Varying a nanobody against a Magnetococcus DUF1653 protein

The target was a DUF1653 domain-containing protein from Magnetococcus: MPPTTVKTGRYRHYKGGTYRVLGMVRHSEDERWMVHYLCEYDNNSAWVRPLHNWLSEPAPGILRFAPLDETMEN

The starting binder was a nanobody of 126 residues: QVQLVESGGGLVQAGDSLRLSCAASGRTFSIIAMGWFRQALGKEREFVAVINWLTGNTYYTDSVKGRFTISRDNAKNTVYLQMNSLKPEDTAVYYCARDRNGLVFNLLDISQYAYWGQGTQVTVSS

Structure prediction before any mutation:
Amino acid sequence: MPPTTVKTGRYRHYKGGTYRVLGMVRHSEDERWMVHYLCEYDNNSAWVRPLHNWLSEPAPGILRFAPLDETMEN
Amino acid sequence: QVQLVESGGGLVQAGDSLRLSCAASGRTFSIIAMGWFRQALGKEREFVAVINWLTGNTYYTDSVKGRFTISRDNAKNTVYLQMNSLKPEDTAVYYCARDRNGLVFNLLDISQYAYWGQGTQVTVSS
């Protein structure tokens, strides 16, 4: 299980652009958690990005990726 | 649907400590930002301490750095504020708040907090 789960759905990058998270996967060589996503502005190209980078804050309190839709836990 | 309940306020003397608690209950949505704000008599509500729920990163307004510590219990959806070395200027109603179900871009922006508790009074006598 990842230490933090990134929910599927749409996200906005802090510099603009919309992404769709498909889920999380593990890097087979070092077992790092990766966020698997589509780059919507780039014809839905598929990418992975380390979890720590996805969750990082380019400035204090500013989210690098912020959800575009509300998410429910229940 | 989300209910926030603060506790732990009271009347203390300068130099004392208090610990505030805030539990989220009811039907819950994803939390990304949760924390504490305060409003002194005649002043606007201000940021005190917030925590990035996903990373554990914490942020404090300058006047409380080194004295206050925010922490969380993920299993209980509860946030705490340990307030040490209290000063009369810390006197205020302290509010717990959280983001609107994951809709947050800037954790330090009070306008991005949608759910608020009723507040708990902290009074620090000289």

The site lay mostly in target loops, from Glu57 through Gly61, Ile62 and Leu63 to an acidic tail spanning Asp69 to Glu73. The nanobody's CDR1 met that tail, CDR2 reached Thr4, Leu55 and Glu57, and CDR3 made backbone hydrogen bonds with Gly61, Leu63 and Thr71. Numbering is sequential along each chain, with no antibody scheme. Every structure and outcome here was predicted, and none was measured.

The first variant changed binder Phe29, which rested against target Thr71 and Met72, to His. Edited this way, the binder was predicted to bind less strongly. His29 made only a backbone hydrogen bond to target Lys7, and binder Ser30 lost its backbone bond to Thr71. Perhaps the new side chain offered nothing to replace the lost contacts.

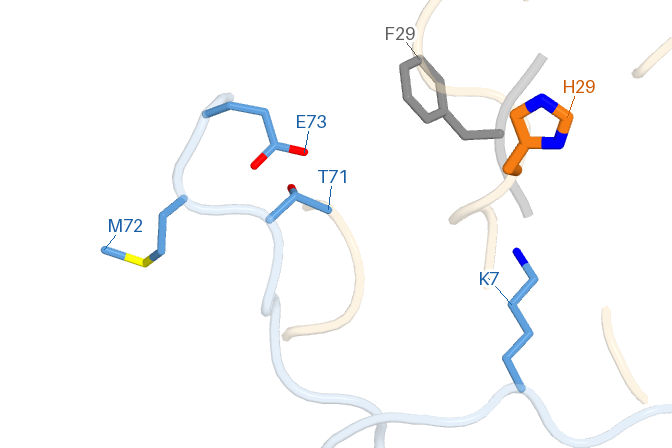
Phe29 to His near target Lys7, Thr71 and Met72, with the old side chain gray, the new one orange and target residues blue. In every panel, a dashed line is a polar contact in that particular model; some don't hold up in repeat predictions, and the text doesn't count them.

Next, Phe29 to Met was paired with Leu107 to Asn in CDR3, where leucine had touched target Gly61 and Leu63. Predicted binding suffered badly. The nanobody could not be placed reliably, so neither mutation could be singled out.

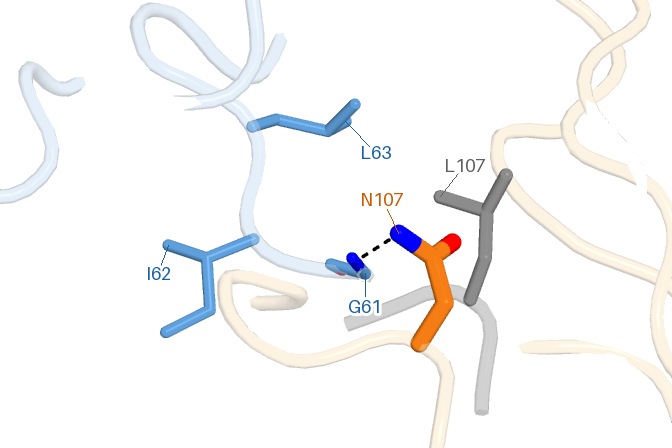
Leu107 to Asn beside target Gly61, Ile62 and Leu63.

A CDR3 variant combined Leu103 to Ile, Phe105 to Ile and Leu108 to Arg. Leu103 had lain along target Leu68 to Glu70, Phe105 had bonded backbone to backbone with Leu63, and Leu108 had grazed Pro60 and Gly61. These mutations shifted modelled binding unfavorably. Ile105 reached target Tyr14, but Ile103 only brushed Pro67, Arg108 only brushed Pro60, and binder Arg100 lost its salt bridge to Glu70. Poorer packing at 103 may have contributed.

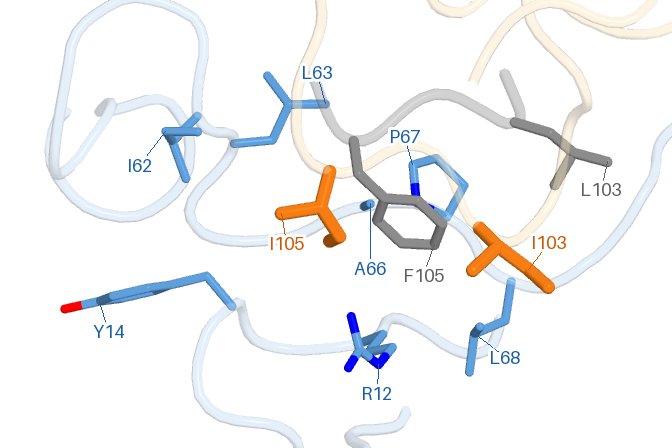
Phe105 to Ile and Leu103 to Ile near target Tyr14, Leu63, Pro67 and Leu68.

Phe105 to Ile then came with Leu103 to Ala and Val104 to Ala, that valine having skimmed target Leu63, Ala66 and Pro67. Computed affinity decreased relative to the current lead, still the starting design. Ile105 met target Tyr14 and Ala66, but the alanines made little contact, and the nanobody shifted, loosening CDR1 from the tail. The shorter side chains plausibly supported CDR3 less well.

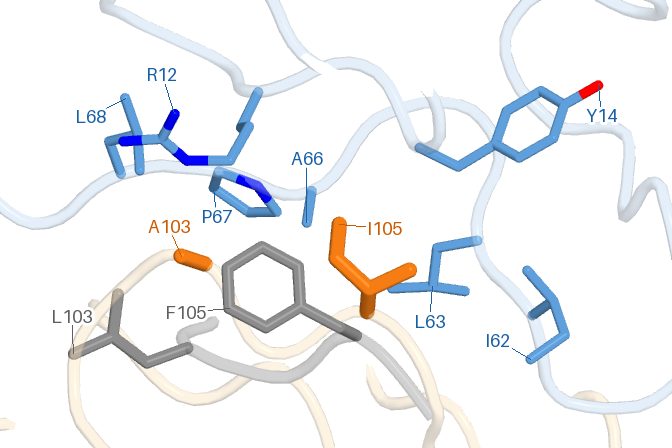
Phe105 to Ile and Leu103 to Ala near target Tyr14, Ala66 and Leu68.

Leu107 to Asn was tried alone, at the contact with target Gly61 and Leu63. It was predicted to be strongly affinity-lowering. Again no dependable pose emerged, so this mutation sufficed for the earlier failure. A polar amide probably could not repay the cost of shedding water beside nonpolar Leu63.

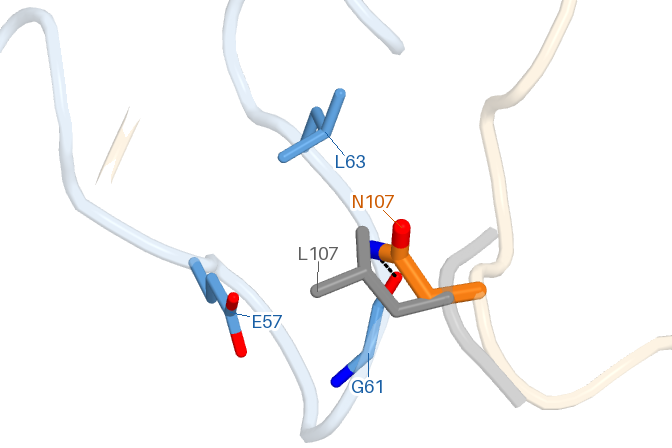
Leu107 to Asn beside target Glu57, Gly61 and Leu63.

When Phe105 to Leu was put into the binder, at the backbone bond with target Leu63, expected affinity held. That bond survived, and binder Leu103 reached target Arg12. The salt bridge from binder Arg100 disappeared, which suggested it was dispensable.

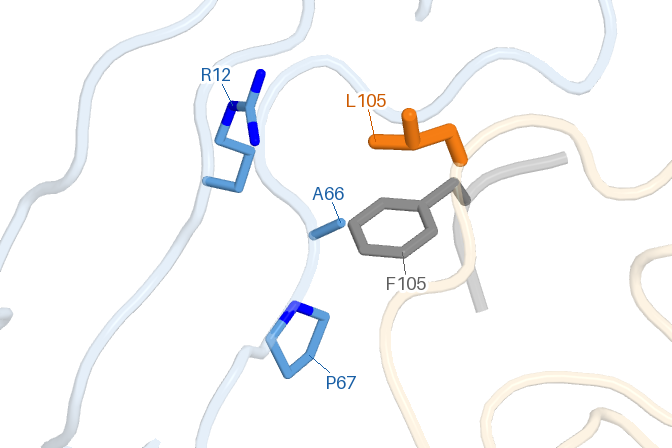
Phe105 to Leu near target Arg12, Ala66 and Pro67.

The same position was then mutated from Phe105 to Trp. This binder was predicted to bind more strongly and became the current lead. Trp105 kept the bond to target Leu63 and settled against Ile62, although binder Phe29 let go of Thr71. The larger indole ring likely covered more nonpolar surface.

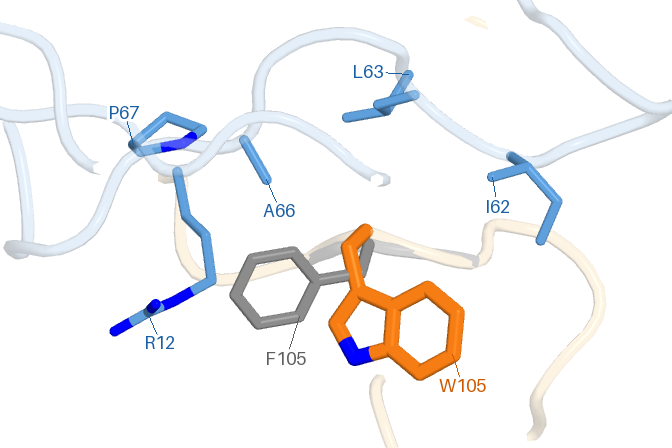
Phe105 to Trp near target Arg12, Ile62 and Leu63.

With Trp105 in place came Arg27 to Lys, Ile32 to Asn and Gly102 to Val. Arg27 had contacted target Met72, Ile32 had leaned on Pro67, and Gly102 had grazed Pro67 and Thr71. Modelled binding suffered. Lys27 found no steady partner and Asn32 scarcely reached Pro67. Val102 took over target Asp69 and Glu70 from binder Leu103, while binder Asn101 lost its backbone pairing with Thr71. Crowding in CDR3 or polarity against the proline could have been responsible.

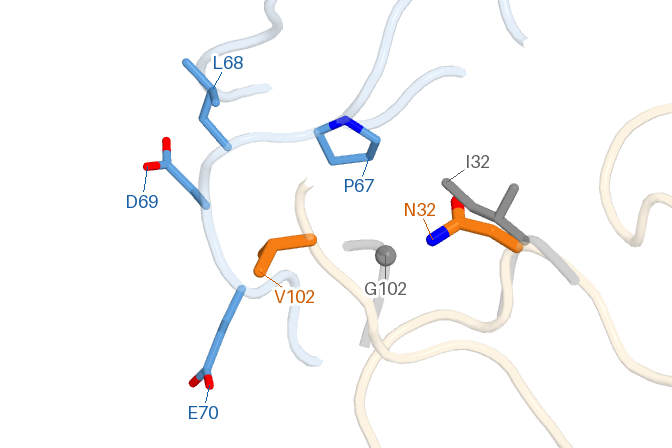
Gly102 to Val and Ile32 to Asn along target Pro67 to Glu70, with the old binder laid onto the new pose.

Asn101 to Leu replaced a CDR3 residue that hydrogen-bonded to target Glu70 and paired with the Thr71 backbone. Placed in the current lead, it shifted predicted binding unfavorably. Leu101 touched target Pro67, Asp69 and Glu70 but made neither bond, suggesting that this spot needed polar pairing more than nonpolar bulk.

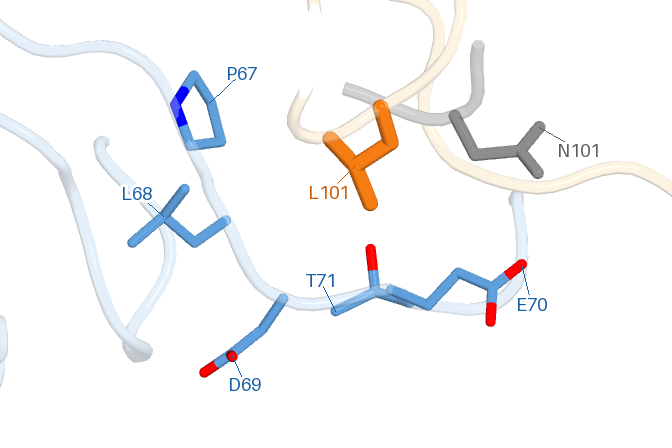
Asn101 to Leu along target Pro67 to Thr71, with the old binder laid onto the new pose.

For Arg27 to Met, at the contact with target Met72, computed affinity roughly matched the current lead, and the mutation was not kept. Met27 made the same contact, so the positive charge apparently mattered little.

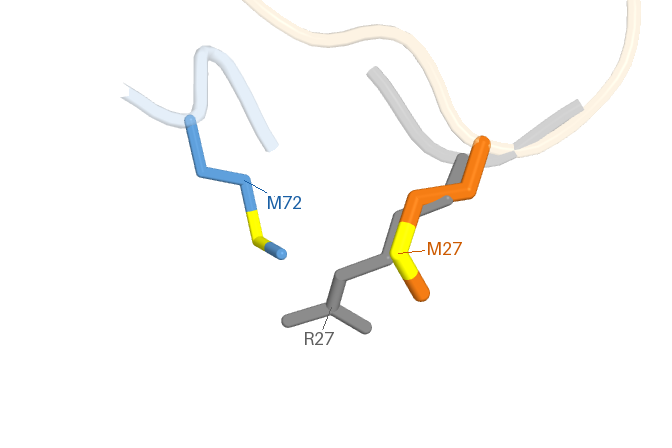
Arg27 to Met beside target Met72.

Leu54 to Ile was combined with Leu108 to Phe. In CDR2, Leu54 had nestled against target Thr4 and Leu55, with a backbone hydrogen bond to Thr4, while Leu108 had skimmed Pro60 and Gly61. The variant was predicted to be strongly affinity-lowering. Phe108 pressed more closely on its two neighbors, but Ile54 lost Thr4. Branching near the backbone may have fitted poorly at 54, though the new ring could also have been at fault.

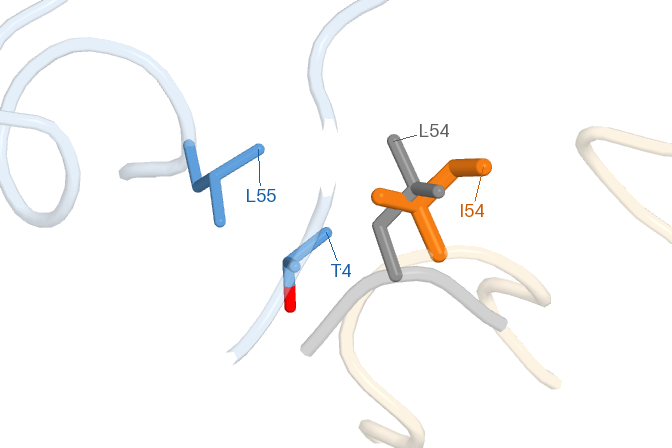
Leu54 to Ile beside target Thr4 and Leu55.

Leu54 to Tyr came with Asn52 to Asp, where the asparagine had hydrogen-bonded to target Glu57. With both in the binder, expected affinity fell sharply. No trustworthy pose remained to inspect. Repulsion between Asp52 and Glu57 was one possible cause, and an oversized tyrosine another.

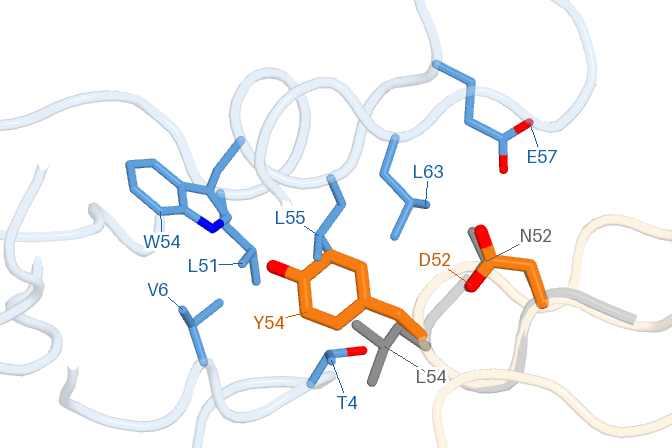
Leu54 to Tyr and Asn52 to Asp near target Thr4, Leu55 and Glu57, with the variant laid onto the earlier pose.

Another variant joined Ile32 to Arg, Asn57 to Tyr and Gly102 to Ser. Ile32 and Gly102 had sat by target Pro67, and binder Asn57 had lightly touched target Glu57. This binder was predicted to bind less strongly. The new residues made similar contacts, but binder Asn52 lost its bond to Glu57 and binder Asn101 its backbone pairing with Thr71. The added bulk may have displaced these neighbors.

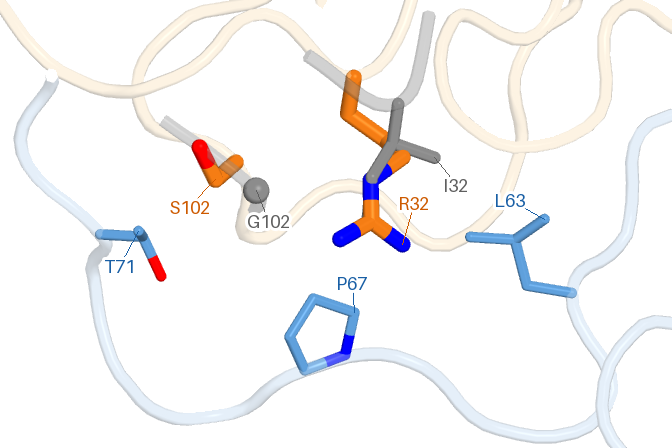
Ile32 to Arg and Gly102 to Ser near target Leu63, Pro67 and Thr71.

As for Phe29 to Leu, where the ring now rested only on target Met72, modelled binding was essentially unaffected, and the lead stayed. Leu29 kept that contact, so an aromatic ring seemed unnecessary.

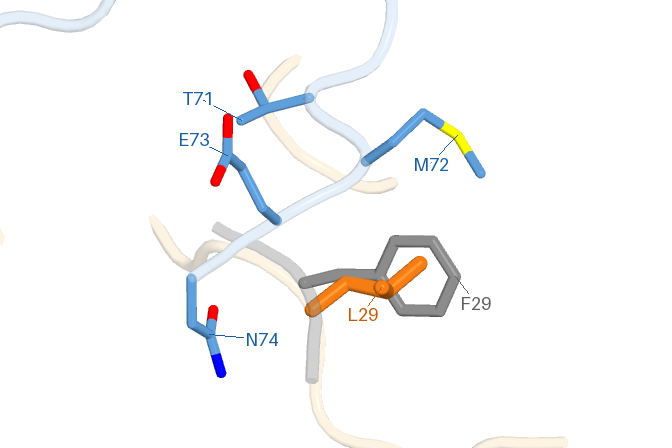
Phe29 to Leu along target Thr71 to Asn74.

Phe29 to Ser and Leu107 to Met altered both that Met72 contact and the one with target Gly61 and Leu63. Together they shifted predicted binding favorably, and both joined Trp105 in the current lead. Ser29 hydrogen-bonded to target Glu73 and made a backbone bond with Lys7. Met107 kept leucine's contacts and added target Glu57, which also gained a hydrogen bond from binder Asn57. Either serine's hydroxyl or methionine's flexible reach could have supplied the gain.

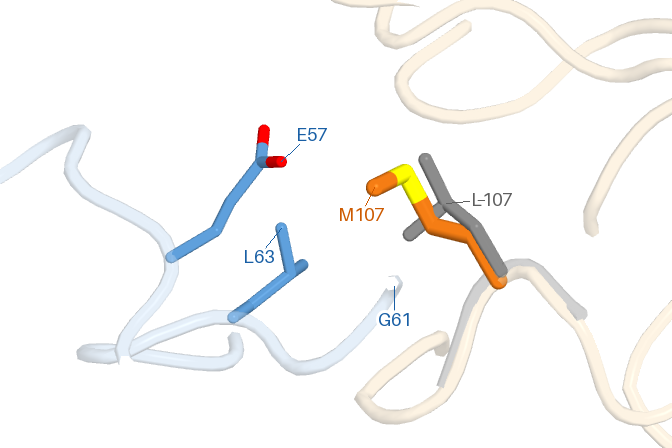
Leu107 to Met beside target Glu57, Gly61 and Leu63.

Then came Ser30 to Tyr, Asn57 to Phe and Tyr59 to His. Ser30 had touched target Thr71, the other two had bonded to target Glu57, and Tyr59 had also covered Pro60 and Gly61. Computed affinity increased relative to the current lead, and all three were kept. Tyr30 spread across target Lys7, Thr71 and Glu73. His59 retained the Glu57 bond and added one to the Gly61 backbone, while Phe57 largely left Glu57. The gains at 30 and 59 perhaps outweighed that loss, but none was tested alone.

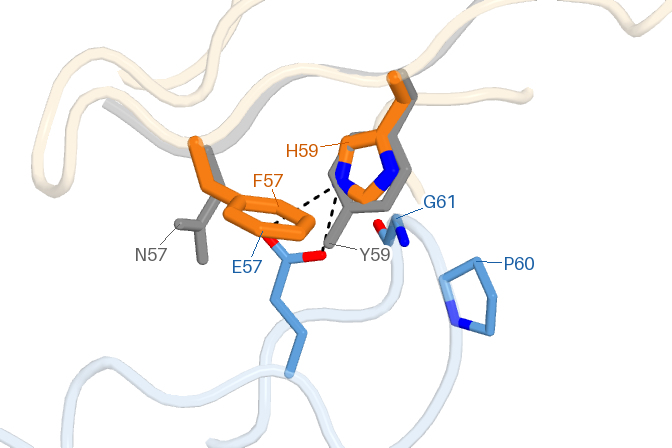
Tyr59 to His and Asn57 to Phe near target Glu57, Pro60 and Gly61.

That variant was the best overall and was predicted to bind far better than the start. It carried Ser29, Tyr30, Phe57, His59, Trp105 and Met107: QVQLVESGGGLVQAGDSLRLSCAASGRTSYIIAMGWFRQALGKEREFVAVINWLTGFTHYTDSVKGRFTISRDNAKNTVYLQMNSLKPEDTAVYYCARDRNGLVWNMLDISQYAYWGQGTQVTVSS

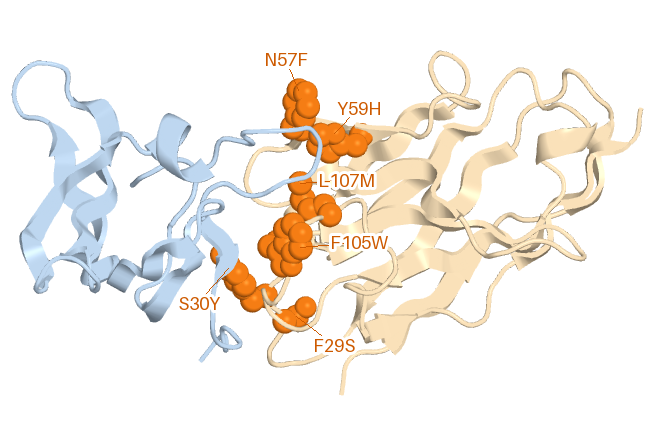
The final complex, with the target pale blue, the binder pale orange and side chains that differ from the start as orange spheres.

Overall, the predictions favored a binder that paired its CDR3 backbone with target Gly61, Leu63 and Thr71 and set nonpolar side chains alongside: Trp at 105, Leu or Met at 107, and probably Leu at 103. Ile32 against target Pro67 and Leu54 against target Thr4 and Leu55 also looked worth keeping, though they were changed only in combinations. The acidic target residues were best met by hydrogen-bond donors, with binder Asn52 and His59 at Glu57 and Asn101 at Glu70. CDR1 was more tolerant at 27 and 29, and the best design met the tail with Ser29 and Tyr30.

The predictions disfavored Asn at binder position 107, Leu at 101 and His at 29. Less certainly, because the mutations came in groups, they also argued against an acid at 52, Ile or Tyr at 54, and any enlargement of Gly102.